Nanobody variants against a Fructobacillus acetyltransferase

The target is ribosomal-protein-alanine N-acetyltransferase from Fructobacillus.

Target sequence: MLRAATNEDLEMIAGIAESAFGQHNPLPRNLIAQQLSAGRVSYLIDGSGAAFISFSQVLDEIEIYDLAVVKGRQGQGIGQVLFNTFLQEYADNHFFLEVAEGNLAARHIYEKMGFQQYHERSNYYQDGQTAILMEKKP

Starting nanobody, numbered sequentially along the chain: QVQLQESGGGLVQAGGSLRLSCTTSGFDATDFDNSWFRQAPGEEREFVGRIMKLKGETRYADSVKGRFTISRDNAKNTFYLQMNSLKTEDTAVYYCAAENFRLGLDYWGQGTQVTVSS

Predicted complex (target, then binder):
Amino acid sequence: MLRAATNEDLEMIAGIAESAFGQHNPLPRNLIAQQLSAGRVSYLIDGSGAAFISFSQVLDEIEIYDLAVVKGRQGQGIGQVLFNTFLQEYADNHFFLEVAEGNLAARHIYEKMGFQQYHERSNYYQDGQTAILMEKKP
Amino acid sequence: QVQLQESGGGLVQAGGSLRLSCTTSGFDATDFDNSWFRQAPGEEREFVGRIMKLKGETRYADSVKGRFTISRDNAKNTFYLQMNSLKTEDTAVYYCAAENFRLGLDYWGQGTQVTVSS
């Protein structure tokens, strides 16, 4: 069961992100605060409060940004359940995401869920890896 | 340094056409959605259209759908607004913008005046 985050969830989301990503955390507290305040990025939190997914929506298009599970809860399928639940609740939308070319496990999961590569961006990541841009049509 | 610069504005008679250009520099425009907004005197700025960074799909406000077209030339760091069948209510200052919602970055041009006379 997913719930929409409000500004009151800032510390929870920041805590999940810090736990999940550690030193490579792409989501410092002030960025999360800005996103929540501006209302252009949405966060959904799972029922246990251990995971979130973030995205933006313009008309019928959704760009999926970050999926995080607190470190002590990783490897239990929570992230995959959250992601699948999200896709089902928003199924009428055209989804977009990006994934590193070397992340074969995630790419295979996304392909199994109906995502297909439509583009790539060379030298996109800090380590020089290509970003694979994937889409899932409604 | 980040810059967006509109050009191509001016005076045109109703029914006519104009093409606006937005030239970008100082950032990787392919990481941004590219958008046009407009603001008439005394009104709030209104969304006109957007070309999405992801697949290059375009979206338009209902008021301009079918008359305006956005396109992008990444080799020239430029995106365009082709405005056809112009109406007097299209009179406004037109702004180009580059938006990255995930990073909370919005870059704006200074605007170009479009005036549609009857």

All structures and outcomes described here come from computation rather than measurement.

Within the binder, the D31V and G104T mutations together decrease its predicted affinity for the target. They remove a negative charge from CDR1 and replace a flexible CDR3 glycine with a branched residue. Neither this variant nor the starting nanobody can be placed reliably on the target, so contacts cannot explain the decline. The starting nanobody remains the parent sequence, the best design so far and the basis for the next variant.

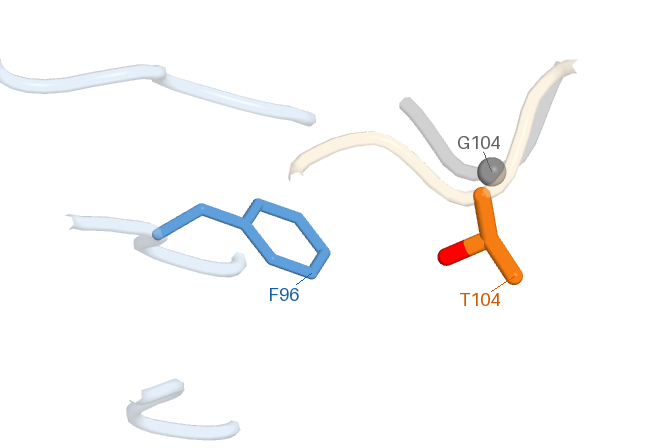
G104T near target F96, with the old binder overlaid on the new pose, the old residue in gray, the new in orange and the target in blue. Here and below, any dashes link polar atoms that lie close in one sampled model; the text goes by what most predictions agree on, which may be fewer bonds.

For the variant carrying F101Y and R102L, we would expect binding to be weaker than that of the parent sequence. These mutations add a hydroxyl group to one CDR3 side chain and take the positive charge from its neighbor. The binding mode is still uncertain, and the two effects cannot be separated.

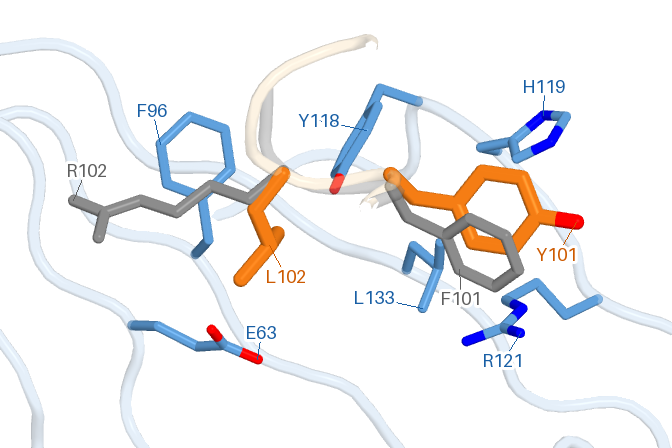
F101Y and R102L near target E63, F96, Y118 and R121, with the old binder overlaid on the new pose.

Given D31L, E57Q and F101M, predicted binding to the target drops. The variant neutralizes an acid in each of CDR1 and CDR2 and exchanges a CDR3 ring for a flexible chain. Again, no dependable geometry is available to account for the result.

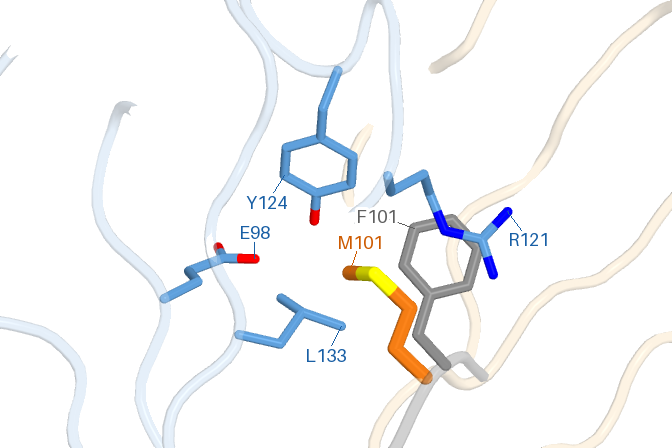
F101M near target E98, R121, Y124 and L133, with the old binder overlaid on the new pose.

With T30D, K55S and F101I, computed binding comes out far stronger than for the parent sequence, and the complex now has a well-defined arrangement. In CDR2, S55 donates a hydrogen bond to target E61. In CDR3, I101 rests against target R40 and S56, while D30 in CDR1 only grazes target R121. A small polar group and a compact hydrophobe plausibly fit here better than the larger lysine and phenylalanine, although no single mutation can be credited. All three are carried forward.

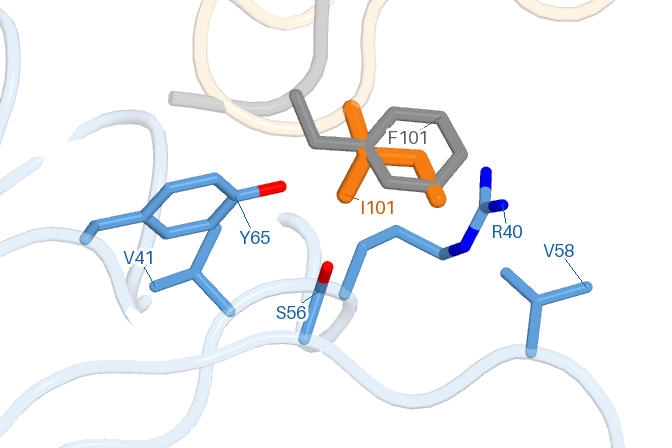
F101I among target R40, V41, S56, V58 and Y65.

Following M52R, the binder is predicted to bind about as strongly as before. The CDR2 methionine lies against target V58 and E61; arginine keeps the V58 contact and forms a salt bridge with E61. The cost of stripping water from the charged groups may cancel the benefit of pairing them. The parent sequence keeps M52.

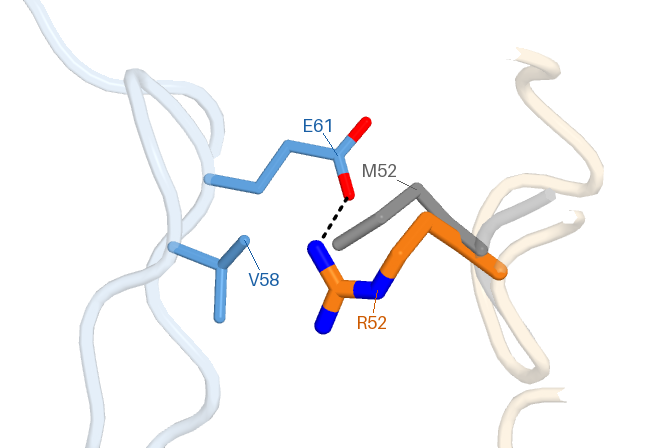
M52R beside target V58 and E61.

The R102V variant is expected to bind the target far worse. In the parent sequence, this CDR3 arginine forms a salt bridge with target D66, leans on target Y65 and makes a backbone hydrogen bond to target Q35. With valine, the binder no longer has a reliable position. A short, neutral side chain supplies neither the reach nor the charge, which suggests that R102 anchors the loop.

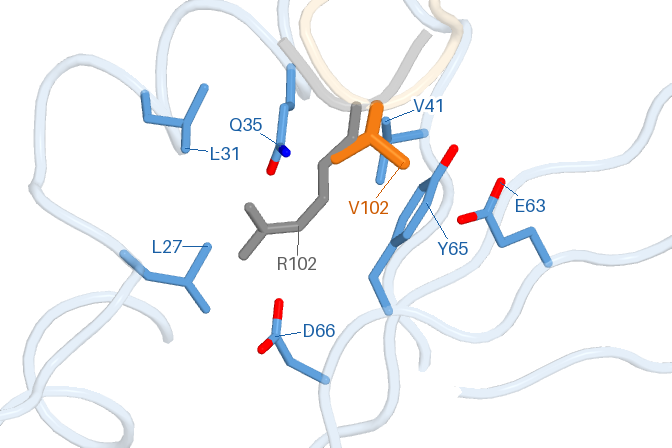
R102V near target Q35, Y65 and D66, with the variant overlaid on the earlier design's pose.

Within CDR2, the E57S mutation increases the binder's predicted affinity. Glutamate holds a negative charge close to target E61, whereas serine hydrogen-bonds to that residue, so the gain probably reflects a repulsion turned into an attraction. Other contacts shift too. Binder K53 gains a backbone hydrogen bond to target R121, binder L54 meets target L133, and binder R102 hydrogen-bonds to the backbone of target P26, while binder D31 loses its salt bridge with target R121. E57S joins the parent sequence.

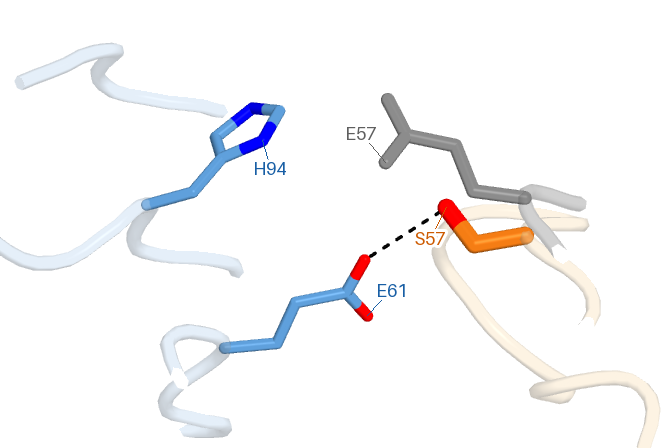
E57S beside target E61 and H94.

For the variant with D30S and L103I, we would expect weaker binding than for the parent sequence. Serine preserves the backbone hydrogen bond to target R121 but lacks the aspartate's packing against it. In CDR3, isoleucine scarcely reaches the helical target residue L31, against which leucine sits. Several salt bridges also rearrange, and the one between binder K53 and target E63 disappears. Looser packing and this lost ion pair may both contribute.

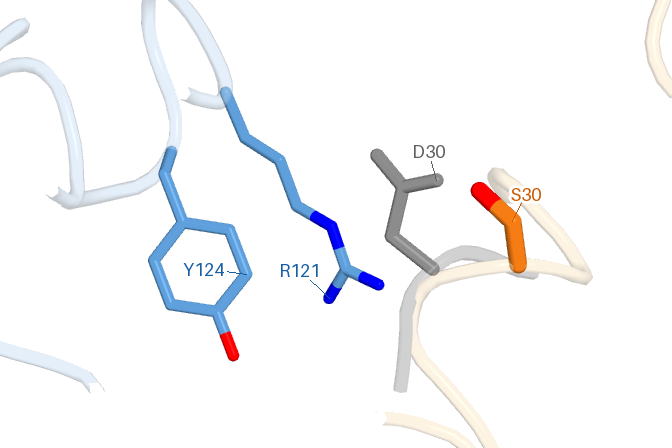
D30S beside target R121 and Y124.

Modelled binding, given I101P and L103I, drops. Proline keeps the contact with target R40 and adds a backbone hydrogen bond to target Q35, but I103 again makes little contact with target L31. Binder D31 loses its hydrogen bond to target Y124, and binder R102 switches a hydrogen bond from the backbone of target P26 to that of Y65. The rigid proline may distort CDR3, though L103I, shared with the previous variant, could also be responsible.

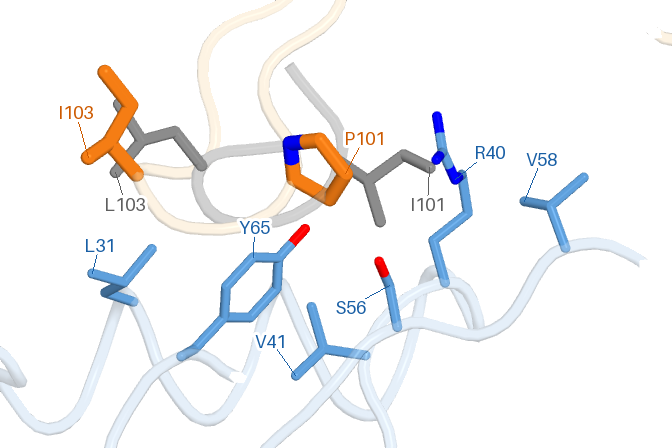
I101P and L103I near target L31, R40, S56 and Y65.

With I101M and R102L, predicted binding comes out far weaker than for the parent sequence, and the binder's placement becomes uncertain. Leucine cannot reproduce the arginine's salt bridge to target D66 or its hydrogen bond to the backbone of target P26. The result agrees with R102V, although replacing the isoleucine that lies against target R40 may add to the loss.

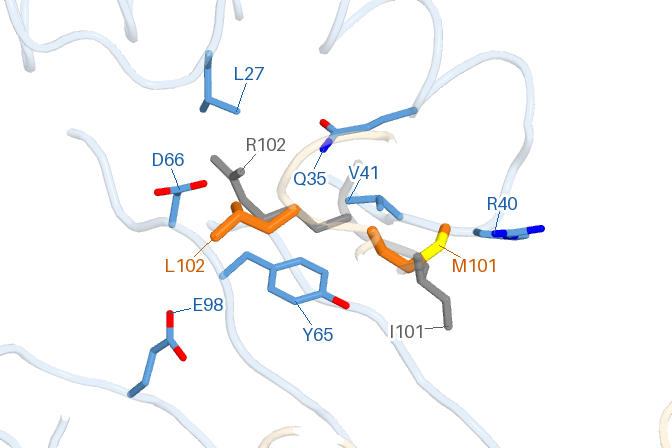
I101M and R102L near target Q35, R40, Y65 and D66.

Following R59L and E99T, the binder is predicted to bind more strongly. In CDR2, leucine retains the arginine's contact with the target's own L59 but gives up salt bridges to target D60 and E61. In CDR3, threonine gives up the glutamate's salt bridge to target R40 and only brushes that residue. Meanwhile, binder I101 gains contact with target Y65, and binder L103 loosens from target L31. The lost ion pairs may be worth little once desolvation is paid for, but the contacts do not clearly explain the gain. Both mutations enter the parent sequence.

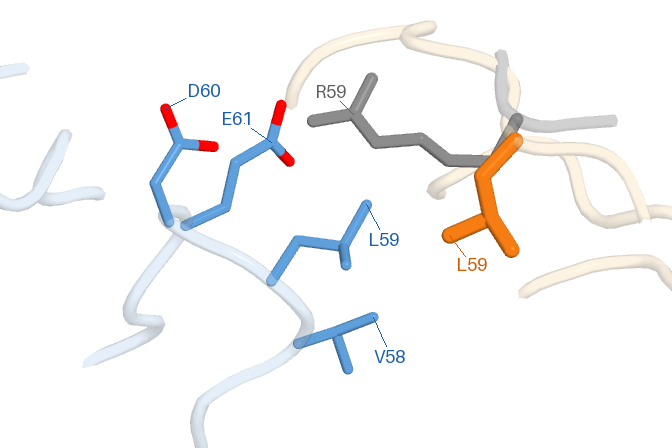
Binder mutation R59L beside target V58, L59, D60 and E61.

The D106H variant is expected to bind far worse. Aspartate, near the end of CDR3, forms a salt bridge with target R40, which the largely neutral histidine hardly contacts. Binder I101 also loses its packing against target S56 and Y65. With binder E99 already replaced, D106 appears to be a charge partner that target R40 cannot spare.

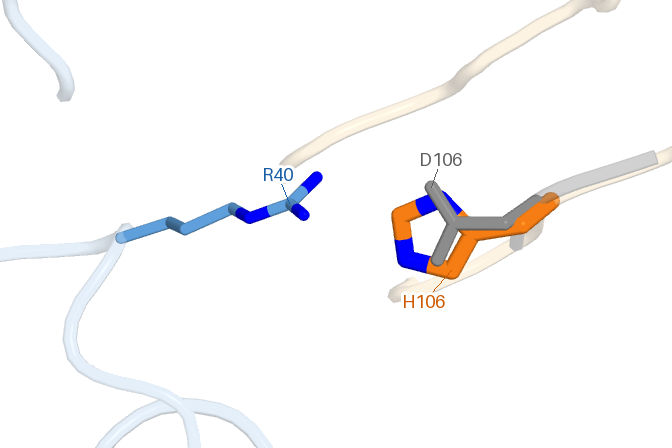
D106H beside target R40.

Within CDR1, the D31F mutation decreases the binder's computed affinity. Aspartate both touches target Y124 and hydrogen-bonds to it, whereas phenylalanine offers only packing. Binder R102 also loses its hydrogen bond to the backbone of target P26. A larger nonpolar surface seems a poor substitute for a polar partner to this tyrosine.

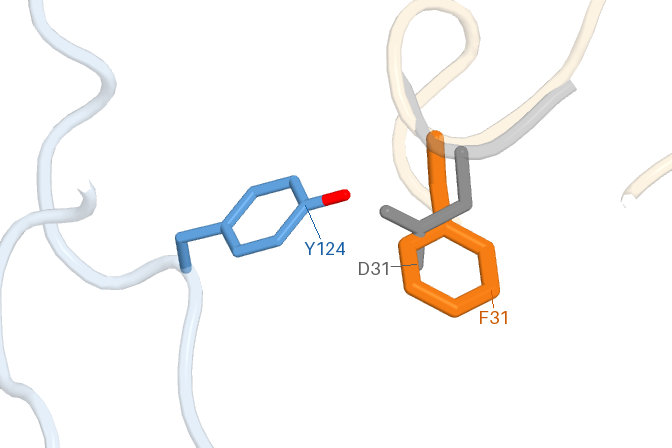
D31F beside target Y124.

For the variant combining M52Y, K53R and L103R, we would expect binding to be weaker than that of the parent sequence. Y52 maintains contact with target V58, and R103, like the leucine, only skims target L31 and Q34. R53 keeps the salt bridge to target E63 and adds one to target E98, but brings its positive charge close to target R121. Packing is lost between binder D30 and target R121, and between binder I101 and target S56 and Y65. Repulsion and poorer fit may together outweigh the added ion pairing.

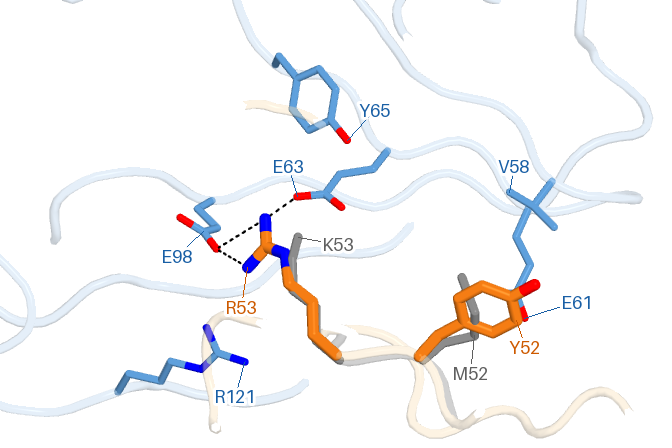
M52Y and K53R among target V58, E63, E98 and R121.

Given L59M in the binder, predicted binding stays level. Methionine lies against target L59, as leucine does, and also reaches target V58. The extra contact brings no clear benefit, suggesting that either medium-sized hydrophobe suffices. The parent sequence retains leucine.

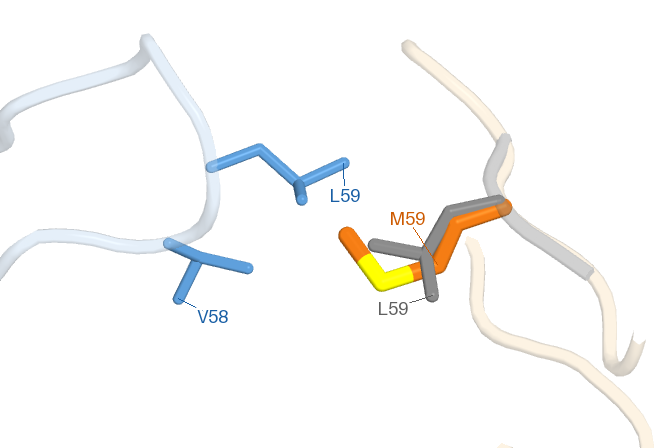
Binder mutation L59M beside target V58 and L59.

With D31I, R102I and G104Y, computed binding comes out far weaker than for the parent sequence, and no trustworthy binding mode remains. The variant removes the side chains that bond to target Y124 and D66, and puts a bulky ring where glycine sits close to target Q34 and R40. Losing R102 could be explanation enough, judging from R102V, so the effect of the tyrosine is unknown.

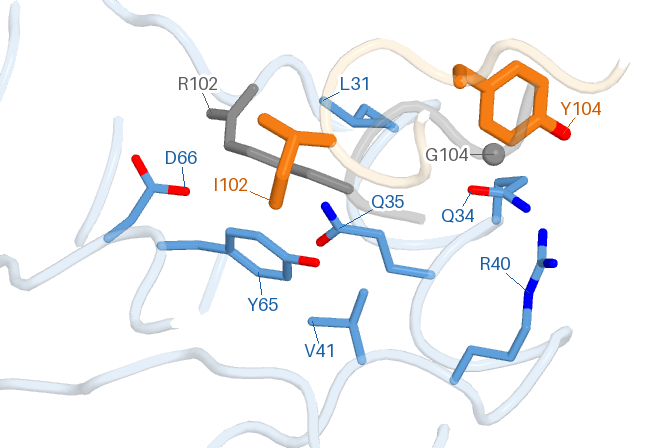
R102I and G104Y near target Q34, R40, Y65 and D66, with the variant overlaid on the earlier design's pose.

Following S55V, T99S and L103D, the binder is predicted to bind more weakly. Valine keeps the serine's contact with target F96 but cannot hydrogen-bond to target E61. Binder positions 99 and 103 stay at the fringe of the interface. In CDR1, D28 and D31 gain salt bridges with target R121, while D31 leaves target Y124 and D30 loses its packing against R121. The missing hydrogen bonds are a plausible cause, though the individual mutations are not isolated.

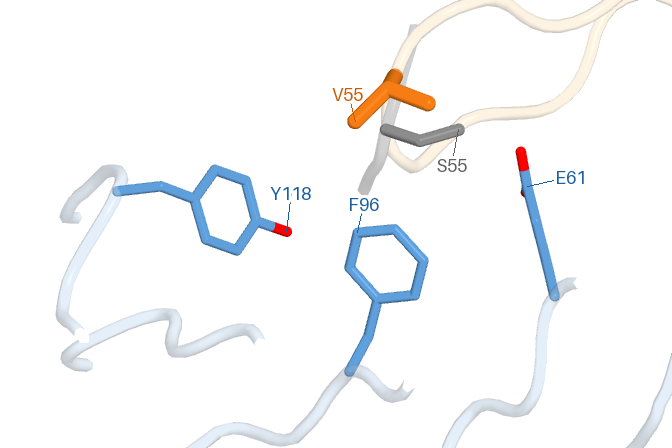
S55V beside target E61, F96 and Y118.

The best design overall carries T30D, K55S, E57S, R59L, E99T and F101I. Its interface is modelled with confidence, and it is predicted to bind far more strongly than the starting nanobody.

Final sequence: QVQLQESGGGLVQAGGSLRLSCTTSGFDADDFDNSWFRQAPGEEREFVGRIMKLSGSTLYADSVKGRFTISRDNAKNTFYLQMNSLKTEDTAVYYCAATNIRLGLDYWGQGTQVTVSS

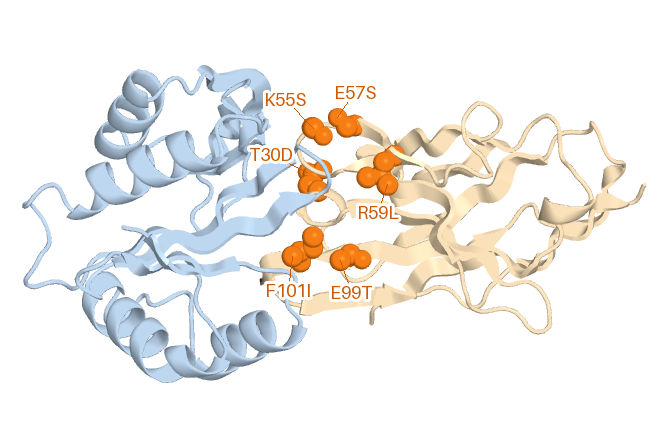
The whole final complex, with the target in pale blue, the binder in pale orange and the side chains that differ from the start as orange spheres.

Against this target, the predictions most clearly favor two charged residues in CDR3: arginine at 102, reaching target D66 and Y65, and aspartate at 106, paired with target R40. Isoleucine at binder position 101 accompanies them, lying against target R40, S56 and Y65. In CDR2, the favored design offers small hydrogen-bond donors at 55 and 57 to target E61, lysine at 53 to target E63, and leucine at 54 to target F96 and L133. Binder position 52 accepts methionine or arginine, and position 59 leucine or methionine. In CDR1, aspartates at 30 and 31 engage target R121 and Y124, respectively.

The predictions disfavor an acid at binder position 57, an aliphatic residue at 102, histidine at 106 and a hydrophobe at 31. They also give no general reward for extra salt bridges: the one between binder D31 and target R121 appears in several variants with weaker predicted binding. What they favor is keeping the ion pairs to target D66 and R40 and surrounding them with close packing and well-placed hydrogen bonds.